A glutamate sits in the middle of this helical site on vacuolar protein sorting-associated protein 28 homolog (VPS28), a negative charge among alanine, valine and isoleucine side chains. Facing it is a 66-residue minibinder. Every structure and binding effect described here is computed rather than measured.

The target: MRLVHGTEVETFATKYRLHCPAALERILEGRPITAKDDKGNVLKNIAVIVEVFITFFDQLKLNVRAVDELYPNLNELYTSIIAMSSLPEDFDGKAKVKAWHDRLSTMSASEEITDEEARQMIFELEGAYSSFIKFLHTQQN

The starting binder: SPAGERERRRQQSIKNYRLVISVFQNILALAEDAPDRGSPDNLRFQRRLRELIAKNQARLRAAEAQ

Predicted complex (target, then binder):
Amino acid sequence: MRLVHGTEVETFATKYRLHCPAALERILEGRPITAKDDKGNVLKNIAVIVEVFITFFDQLKLNVRAVDELYPNLNELYTSIIAMSSLPEDFDGKAKVKAWHDRLSTMSASEEITDEEARQMIFELEGAYSSFIKFLHTQQN
Amino acid sequence: SPAGERERRRQQSIKNYRLVISVFQNILALAEDAPDRGSPDNLRFQRRLRELIAKNQARLRAAEAQ
Repeated sequence: MRLVHGTEVETFATKYRLHCPAALERILEGRPITAKDDKGNVLKNIAVIVEVFITFFDQLKLNVRAVDELYPNLNELYTSIIAMSSLPEDFDGKAKVKAWHDRLSTMSASEEITDEEARQMIFELEGAYSSFIKFLHTQQN
Repeated sequence: SPAGERERRRQQSIKNYRLVISVFQNILALAEDAPDRGSPDNLRFQRRLRELIAKNQARLRAAEAQ
């Protein structure tokens, strides 16, 4: 399984409220819609990213503040986002997730973020989540 | 106020769960309509999506009940 036209990255135009064939065909740029190629992996990556976002928000809502409890999910979120090649290079949610990932990676495992840091993290990462959803939605255009 | 902040967080959670459910439902529809929809890997993915939908529907119901 590989991209027939050899383009560097197909822009993934998933419209979560659209009838799926047209949006998926645009992403494939002339390839059949099948789940046997990189398209199927992109859908799995999207599902992971969305669920990890929600899981991480729930951790913060439950007042989890210890770095060693927060970092594994934040790292999974970051690595899943950078593995999704169909995201634009300038997707602004990536920068916010990267910034918090890098900040926590420099802290000791037993260290805790403050409530103010947690509040800022929730605000910025909910923004990143909304941008990700908008990206999926606006590819119809 | 603390009560106002709890309500705003509850409403944001409700919005997030609804959006997540919609994303998973759309992906599930794509998987169900794909040429390989009967393959073991695709069926496993469909099962995982249904589990994620149910999980987030339960989260949504809990948030709405508060």

That glutamate is the target's Glu51, met by Leu52, Lys55, Asn56 and Arg59 from the binder's second helix. The binder's first helix lays Val20, Phe24 and Ile27 along the neighbouring nonpolar surface. Each variant is built on, and compared with, the current lead, which at first is the starting binder.

Would L30I with R59H compromise the binder's hold? Yes, the predicted hold is far weaker. Leu30 rests on the target's Cys20 and Leu24, and Arg59 forms salt bridges with its Glu51 and Asp58, but the variant cannot be placed reliably. Histidine, shorter and mostly uncharged, probably cannot replace those bridges, though either edit could be responsible.

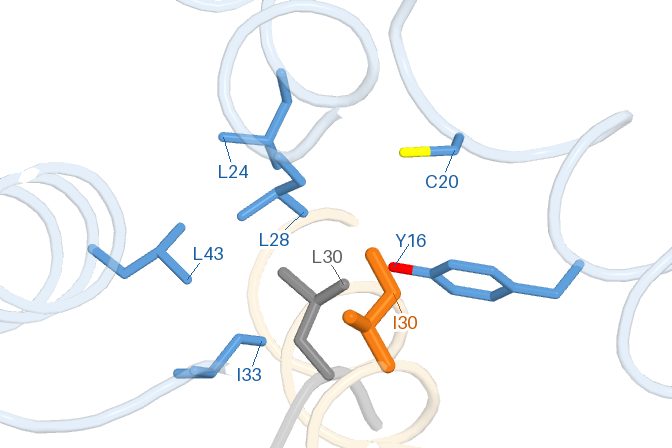
L30I near the target's Cys20, Leu24 and Leu43, with the old side chain gray, the new one orange and target residues blue. Only one of the repeated predictions is pictured each time, with dashes for its possible hydrogen bonds; some don't hold up in repeat predictions, and the text doesn't count them.

If I introduce L52F, does binding go down? Yes, predicted binding drops steeply. Leu52 lies against the target's Glu51, and with phenylalanine no convincing complex emerges. The ring may crowd the polar network around that glutamate.

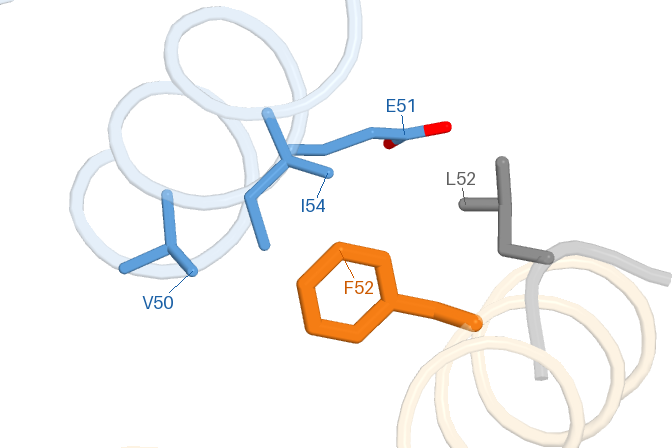
L52F beside the target's Val50, Glu51 and Ile54.

Does F45E weaken or strengthen the grip? It greatly weakens the modelled grip. Phe45, on the second helix, covers the target's Leu43 and Lys44, whereas the variant finds no dependable position. Glutamate could in principle pair with lysine, but nonpolar cover seems to matter more.

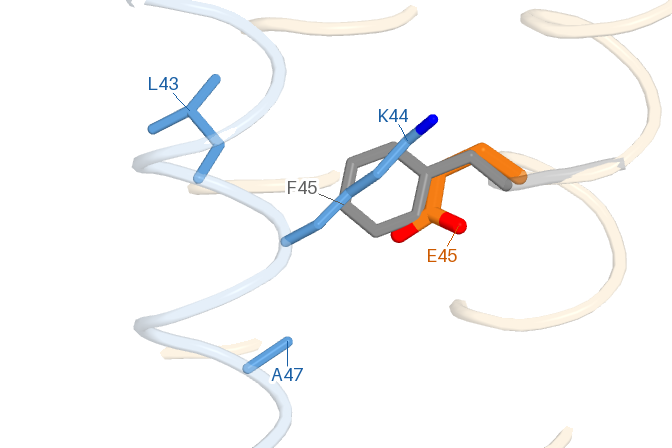
F45E laid onto the earlier pose, by the target's Leu43, Lys44 and Ala47.

Does binding rise after F45Y? No, it is predicted to fall sharply. Tyrosine only adds a hydroxyl to the ring lying on the target's Leu43 and Lys44, yet the binder's placement becomes uncertain. Perhaps that hydroxyl lacks room or a hydrogen-bond partner.

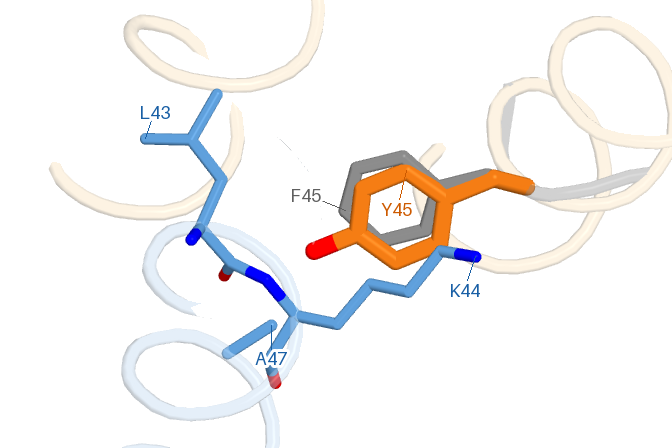
F45Y laid onto the earlier pose, by the target's Leu43, Lys44 and Ala47.

Would S22D with I27L loosen the hold? No, the predicted hold tightens, and this becomes the current lead. Leu27 keeps isoleucine's contacts with the target's Ile46 and Ala47 and adds Leu24 and Leu43. Position 22 goes from grazing the target's Tyr16 and Arg17 to grazing His137. Leucine's broader packing is a plausible cause, but neither edit is tested alone.

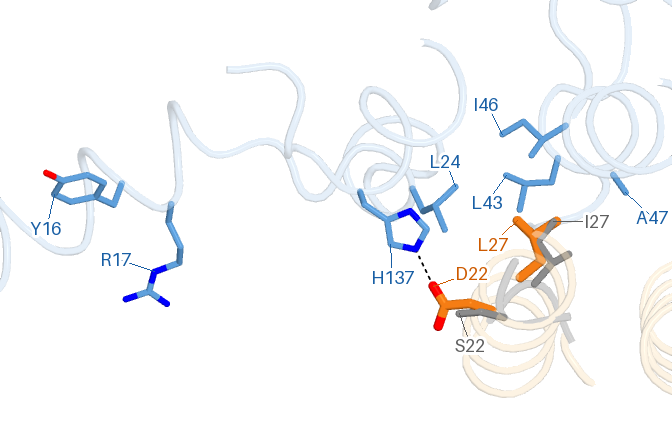
I27L and S22D with target residues including Arg17, Leu43, Ile46, Ala47 and His137.

If I introduce R9S, does binding drop? No, computed binding goes up, and the edit is kept. Both residues, early in the first helix, only brush the target's Lys61, so contacts do not explain the gain. Removing a positive charge near that lysine may ease repulsion.

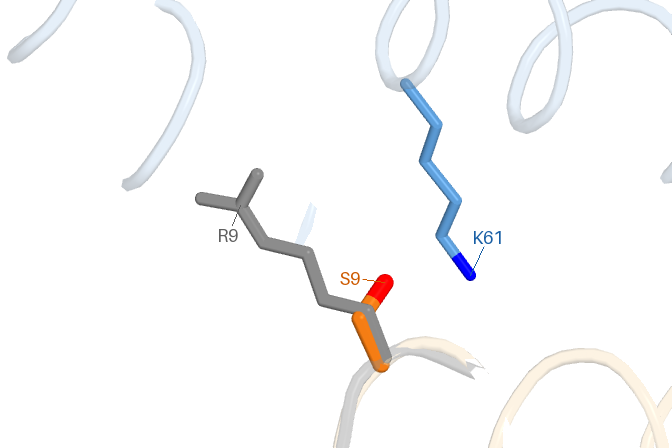
R9S near the target's Lys61, with the old binder laid onto the new pose.

Is the grip weaker or stronger with D41M? It is predicted to be weaker. Asp41, on the second helix, lies against the target's Thr34, while methionine only skims Lys44. The binder's Asn26 also loses the target's Pro21, and its Asp36 loses Pro32 and Ile33, suggesting that this whole edge loosens.

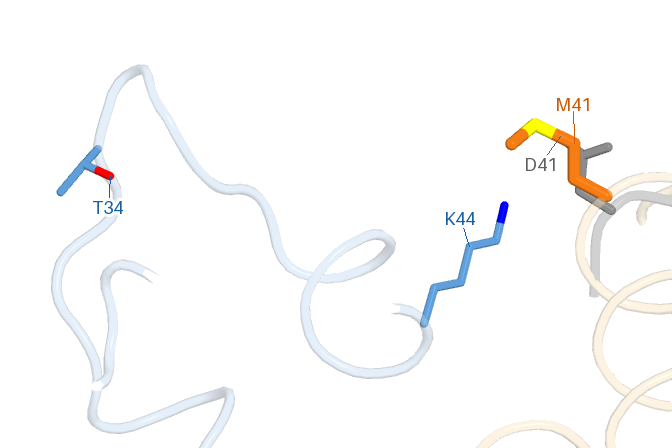
D41M with the target's Thr34 and Lys44.

Does binding rise after A29D with L30F? No, the prediction stays about flat, and neither edit is kept. Ala29 has no steady partner, whereas aspartate forms a salt bridge with the target's Arg17. Phe30 retains the target's Leu24 and Leu43 but loses Leu28. The effects may cancel, or both may be small.

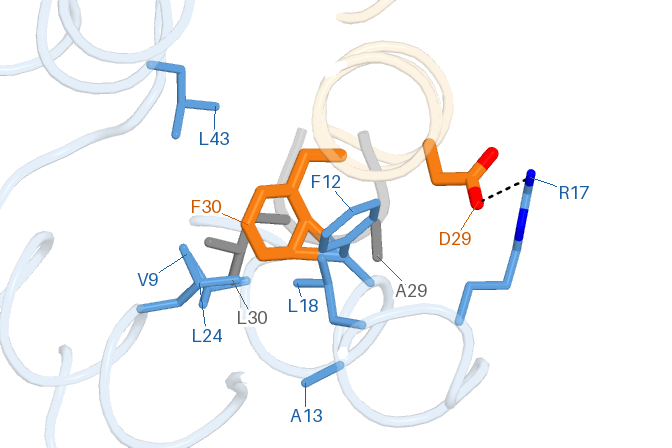
L30F and A29D with target residues including Arg17, Leu24 and Leu43.

Would L30Q compromise the hold? No, the modelled hold improves, and Gln30 joins the current lead. The binder shifts, and of leucine's target partners, Leu24, Leu28 and Leu43, glutamine keeps only Leu43. The binder's Asn26, Leu27 and Asp36 also let go of the target's Pro21, Leu24 and Pro32, respectively. Those losses do not explain the gain, though a polar residue may suit this edge in the shifted pose.

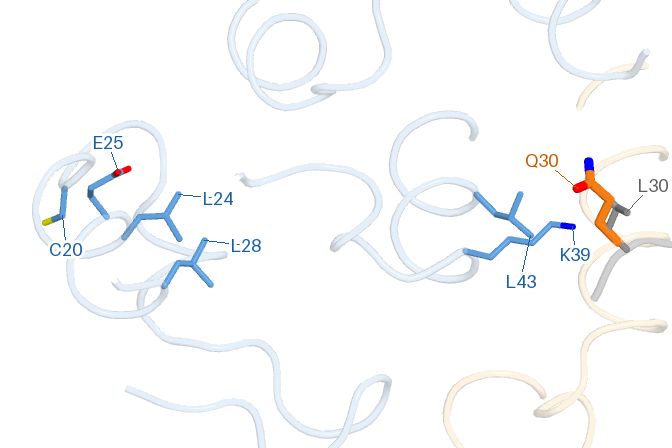
L30Q among the target's Leu24, Leu28, Lys39 and Leu43.

If I introduce F24S and Q30V, does binding go down? Yes, predicted binding falls a long way. Phe24 spans the target's Ala47, Val50 and Glu51, and Gln30 touches its Leu43, but the variant has no trustworthy docked position. Tiny serine probably leaves the central patch uncovered, although valine may contribute.

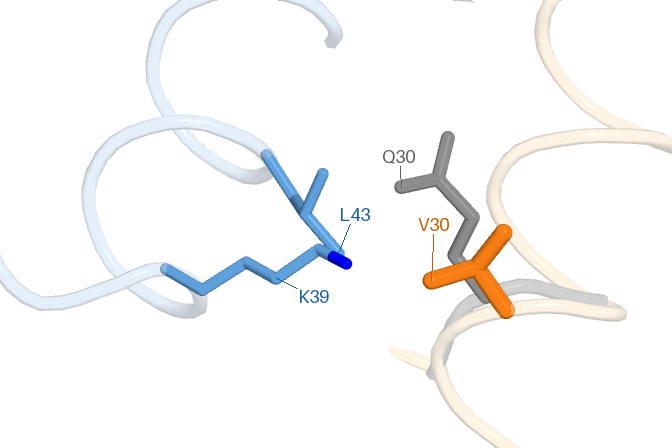
Q30V laid onto the earlier pose, near the target's Lys39 and Leu43.

Do S13G and F24Y weaken or strengthen the grip? They weaken the computed grip. Gly13 loses serine's hydrogen bond to the target's Lys61. Tyr24 stays against the target's Ala47 and Val50 and adds hydrogen bonds to Ala47 and Glu51. These may not repay burying a hydroxyl, and glycine can destabilize a helix, but the two effects cannot be separated.

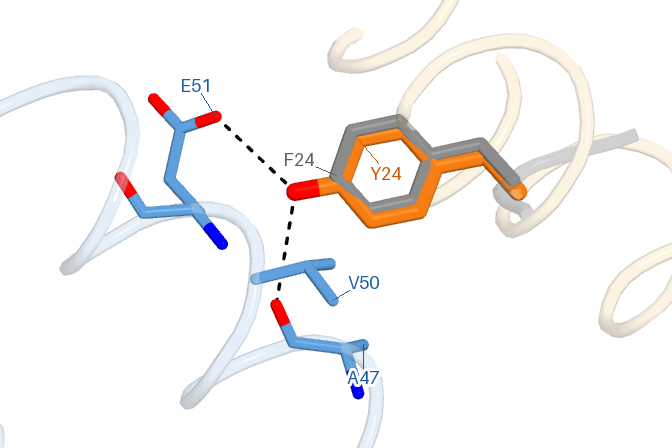
F24Y against the target's Ala47, Val50 and Glu51.

Does binding rise after L27W? No, it is expected to fall heavily. Leucine sits on the target's Leu43, Ile46 and Ala47. Tryptophan gives up Ala47 and reaches the target's Leu24 and Ile27, with the binder docked differently. The double ring seems too bulky for the previous fit.

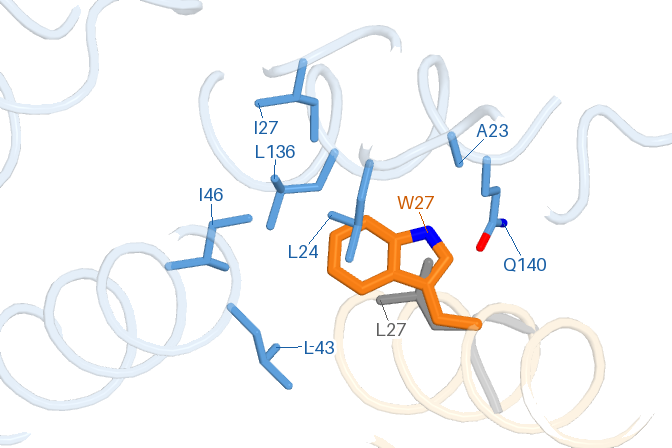
L27W near the target's Leu24, Ile27, Leu43 and Ile46, with the old binder laid onto the new pose.

Would V20A loosen the hold? No, the predicted hold tightens, and the edit is carried forward. Alanine loses valine's contact with the target's Val50 but keeps Ile54 and the backbone hydrogen bond to Tyr129. The binder's Leu19 gains the target's Ile133, while its Val23 leaves Val50. A smaller side chain may let the helix settle more comfortably.

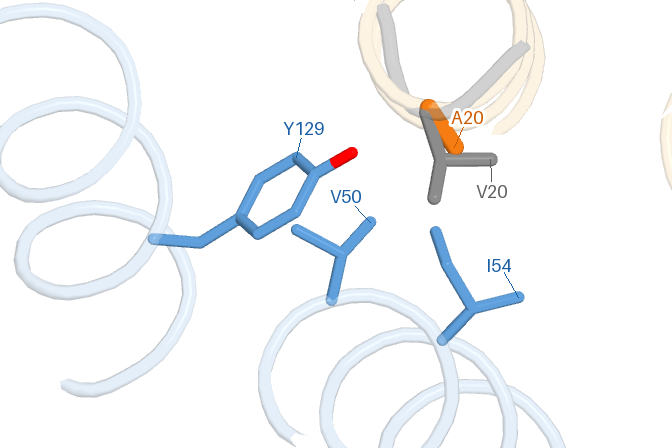
V20A facing the target's Val50, Ile54 and Tyr129.

If I introduce F24M, does binding drop? No, predicted binding holds roughly steady, and Phe24 stays. Methionine covers the same target residues, Ala47, Val50 and Glu51, which suggests that filling the space matters more than being aromatic.

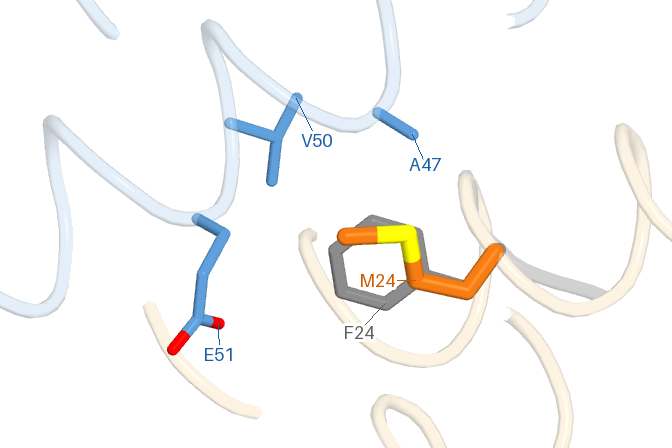
F24M against the target's Ala47, Val50 and Glu51.

Do F24H and L27N weaken or strengthen the grip? Neither: the modelled grip is essentially unchanged, and the current lead stands. His24 keeps the target's Ala47 and Val50 but loses Glu51. Asn27 trades leucine's packing for a hydrogen bond to the backbone of the target's Leu43, and the binder's Val23 regains Val50. These gains may offset the lost packing.

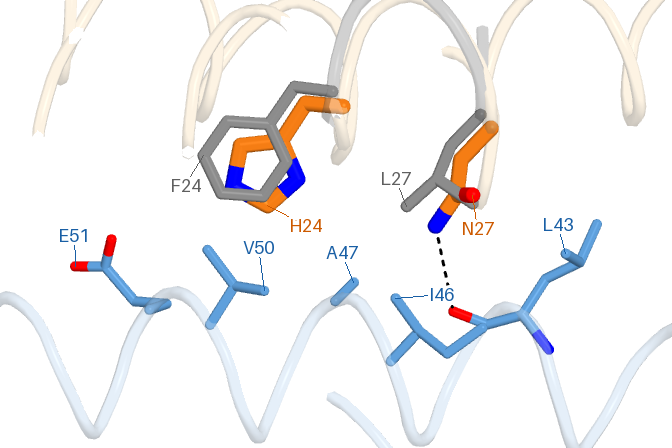
L27N and F24H along the target's Leu43, Ile46, Ala47, Val50 and Glu51.

Does binding rise after F45W? No, computed binding is about level, so Phe45 remains. Both rings cover the target's Leu43, Lys44 and Ala47. The binder's Val23 picks up the target's Val50, while Leu27 and Gln30 lose its Ile46 and Leu43, respectively. A bigger, mostly nonpolar ring apparently fits without adding anything.

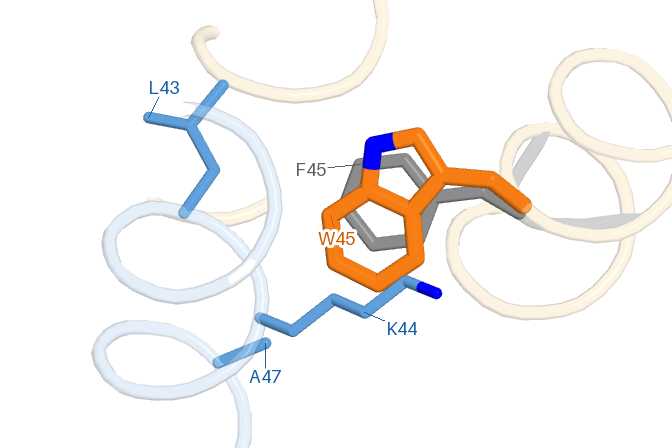
F45W by the target's Leu43, Lys44 and Ala47, with the old binder laid onto the new pose.

Would Q30R compromise the hold? No, the predicted hold is much the same, and the edit is not kept. Arginine leans on the target's Leu43 as glutamine does, probably through the carbon stem they share.

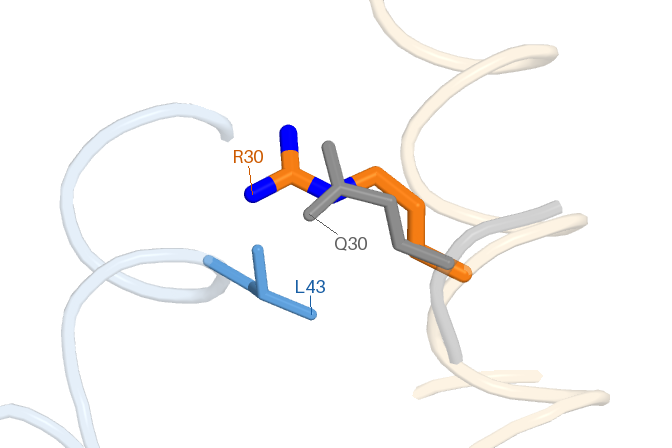
Q30R beside the target's Leu43.

If I introduce Q30E, does binding go down? No, predicted binding is about the same, and Gln30 stays. Glutamate keeps the target's Leu43 and adds a salt bridge to Lys39. Such a pair may be worth little where water competes for both charges.

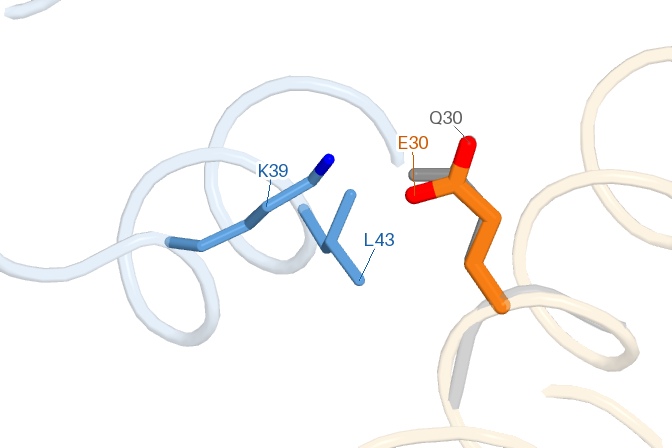
Q30E with the target's Lys39 and Leu43.

The best design overall carries R9S, V20A, S22D, I27L and L30Q. Its interface is confidently modelled, and its predicted binding is far better than that of the starting binder.

Its sequence: SPAGERERSRQQSIKNYRLAIDVFQNLLAQAEDAPDRGSPDNLRFQRRLRELIAKNQARLRAAEAQ

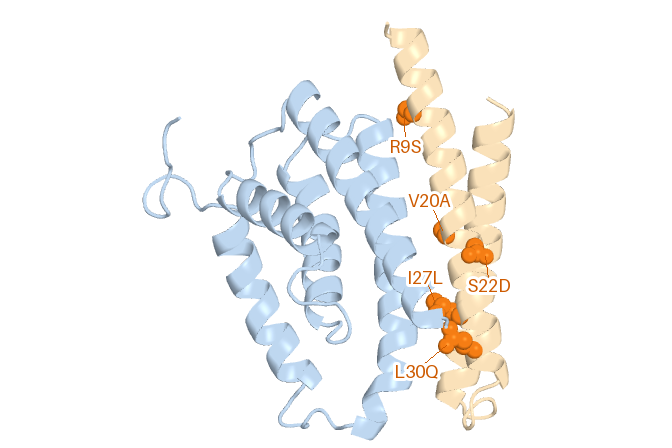
The final complex, with the target pale blue, the binder pale orange and side chains that differ from the start as orange spheres.

The predictions favor a binder that covers the target's nonpolar strip from Leu43 to Ile54 while pairing with the charges along it. In the best design, the binder's Lys55, Asn56 and Arg59 meet Glu51, its Tyr17 and Arg59 meet Asp58, and its Ser13 and Asn16 hydrogen-bond to Lys61 and Glu126, respectively, though none of these binder residues is edited alone.

For packing, they favor a small alanine at binder position 20, phenylalanine or methionine at 24, leucine at 27 and 52, and phenylalanine or tryptophan at 45. His24 with Asn27 is tolerated as a pair. Toward the edges, serine outperforms arginine at 9, and a long polar side chain suits 30 whatever its charge.

They disfavor bulky rings at 27 and 52, glutamate or tyrosine at 45, and methionine at 41. Paired edits also cast doubt on serine or tyrosine at 24, glycine at 13 and histidine at 59. An extra hydrogen bond or salt bridge does not by itself promise better predicted binding.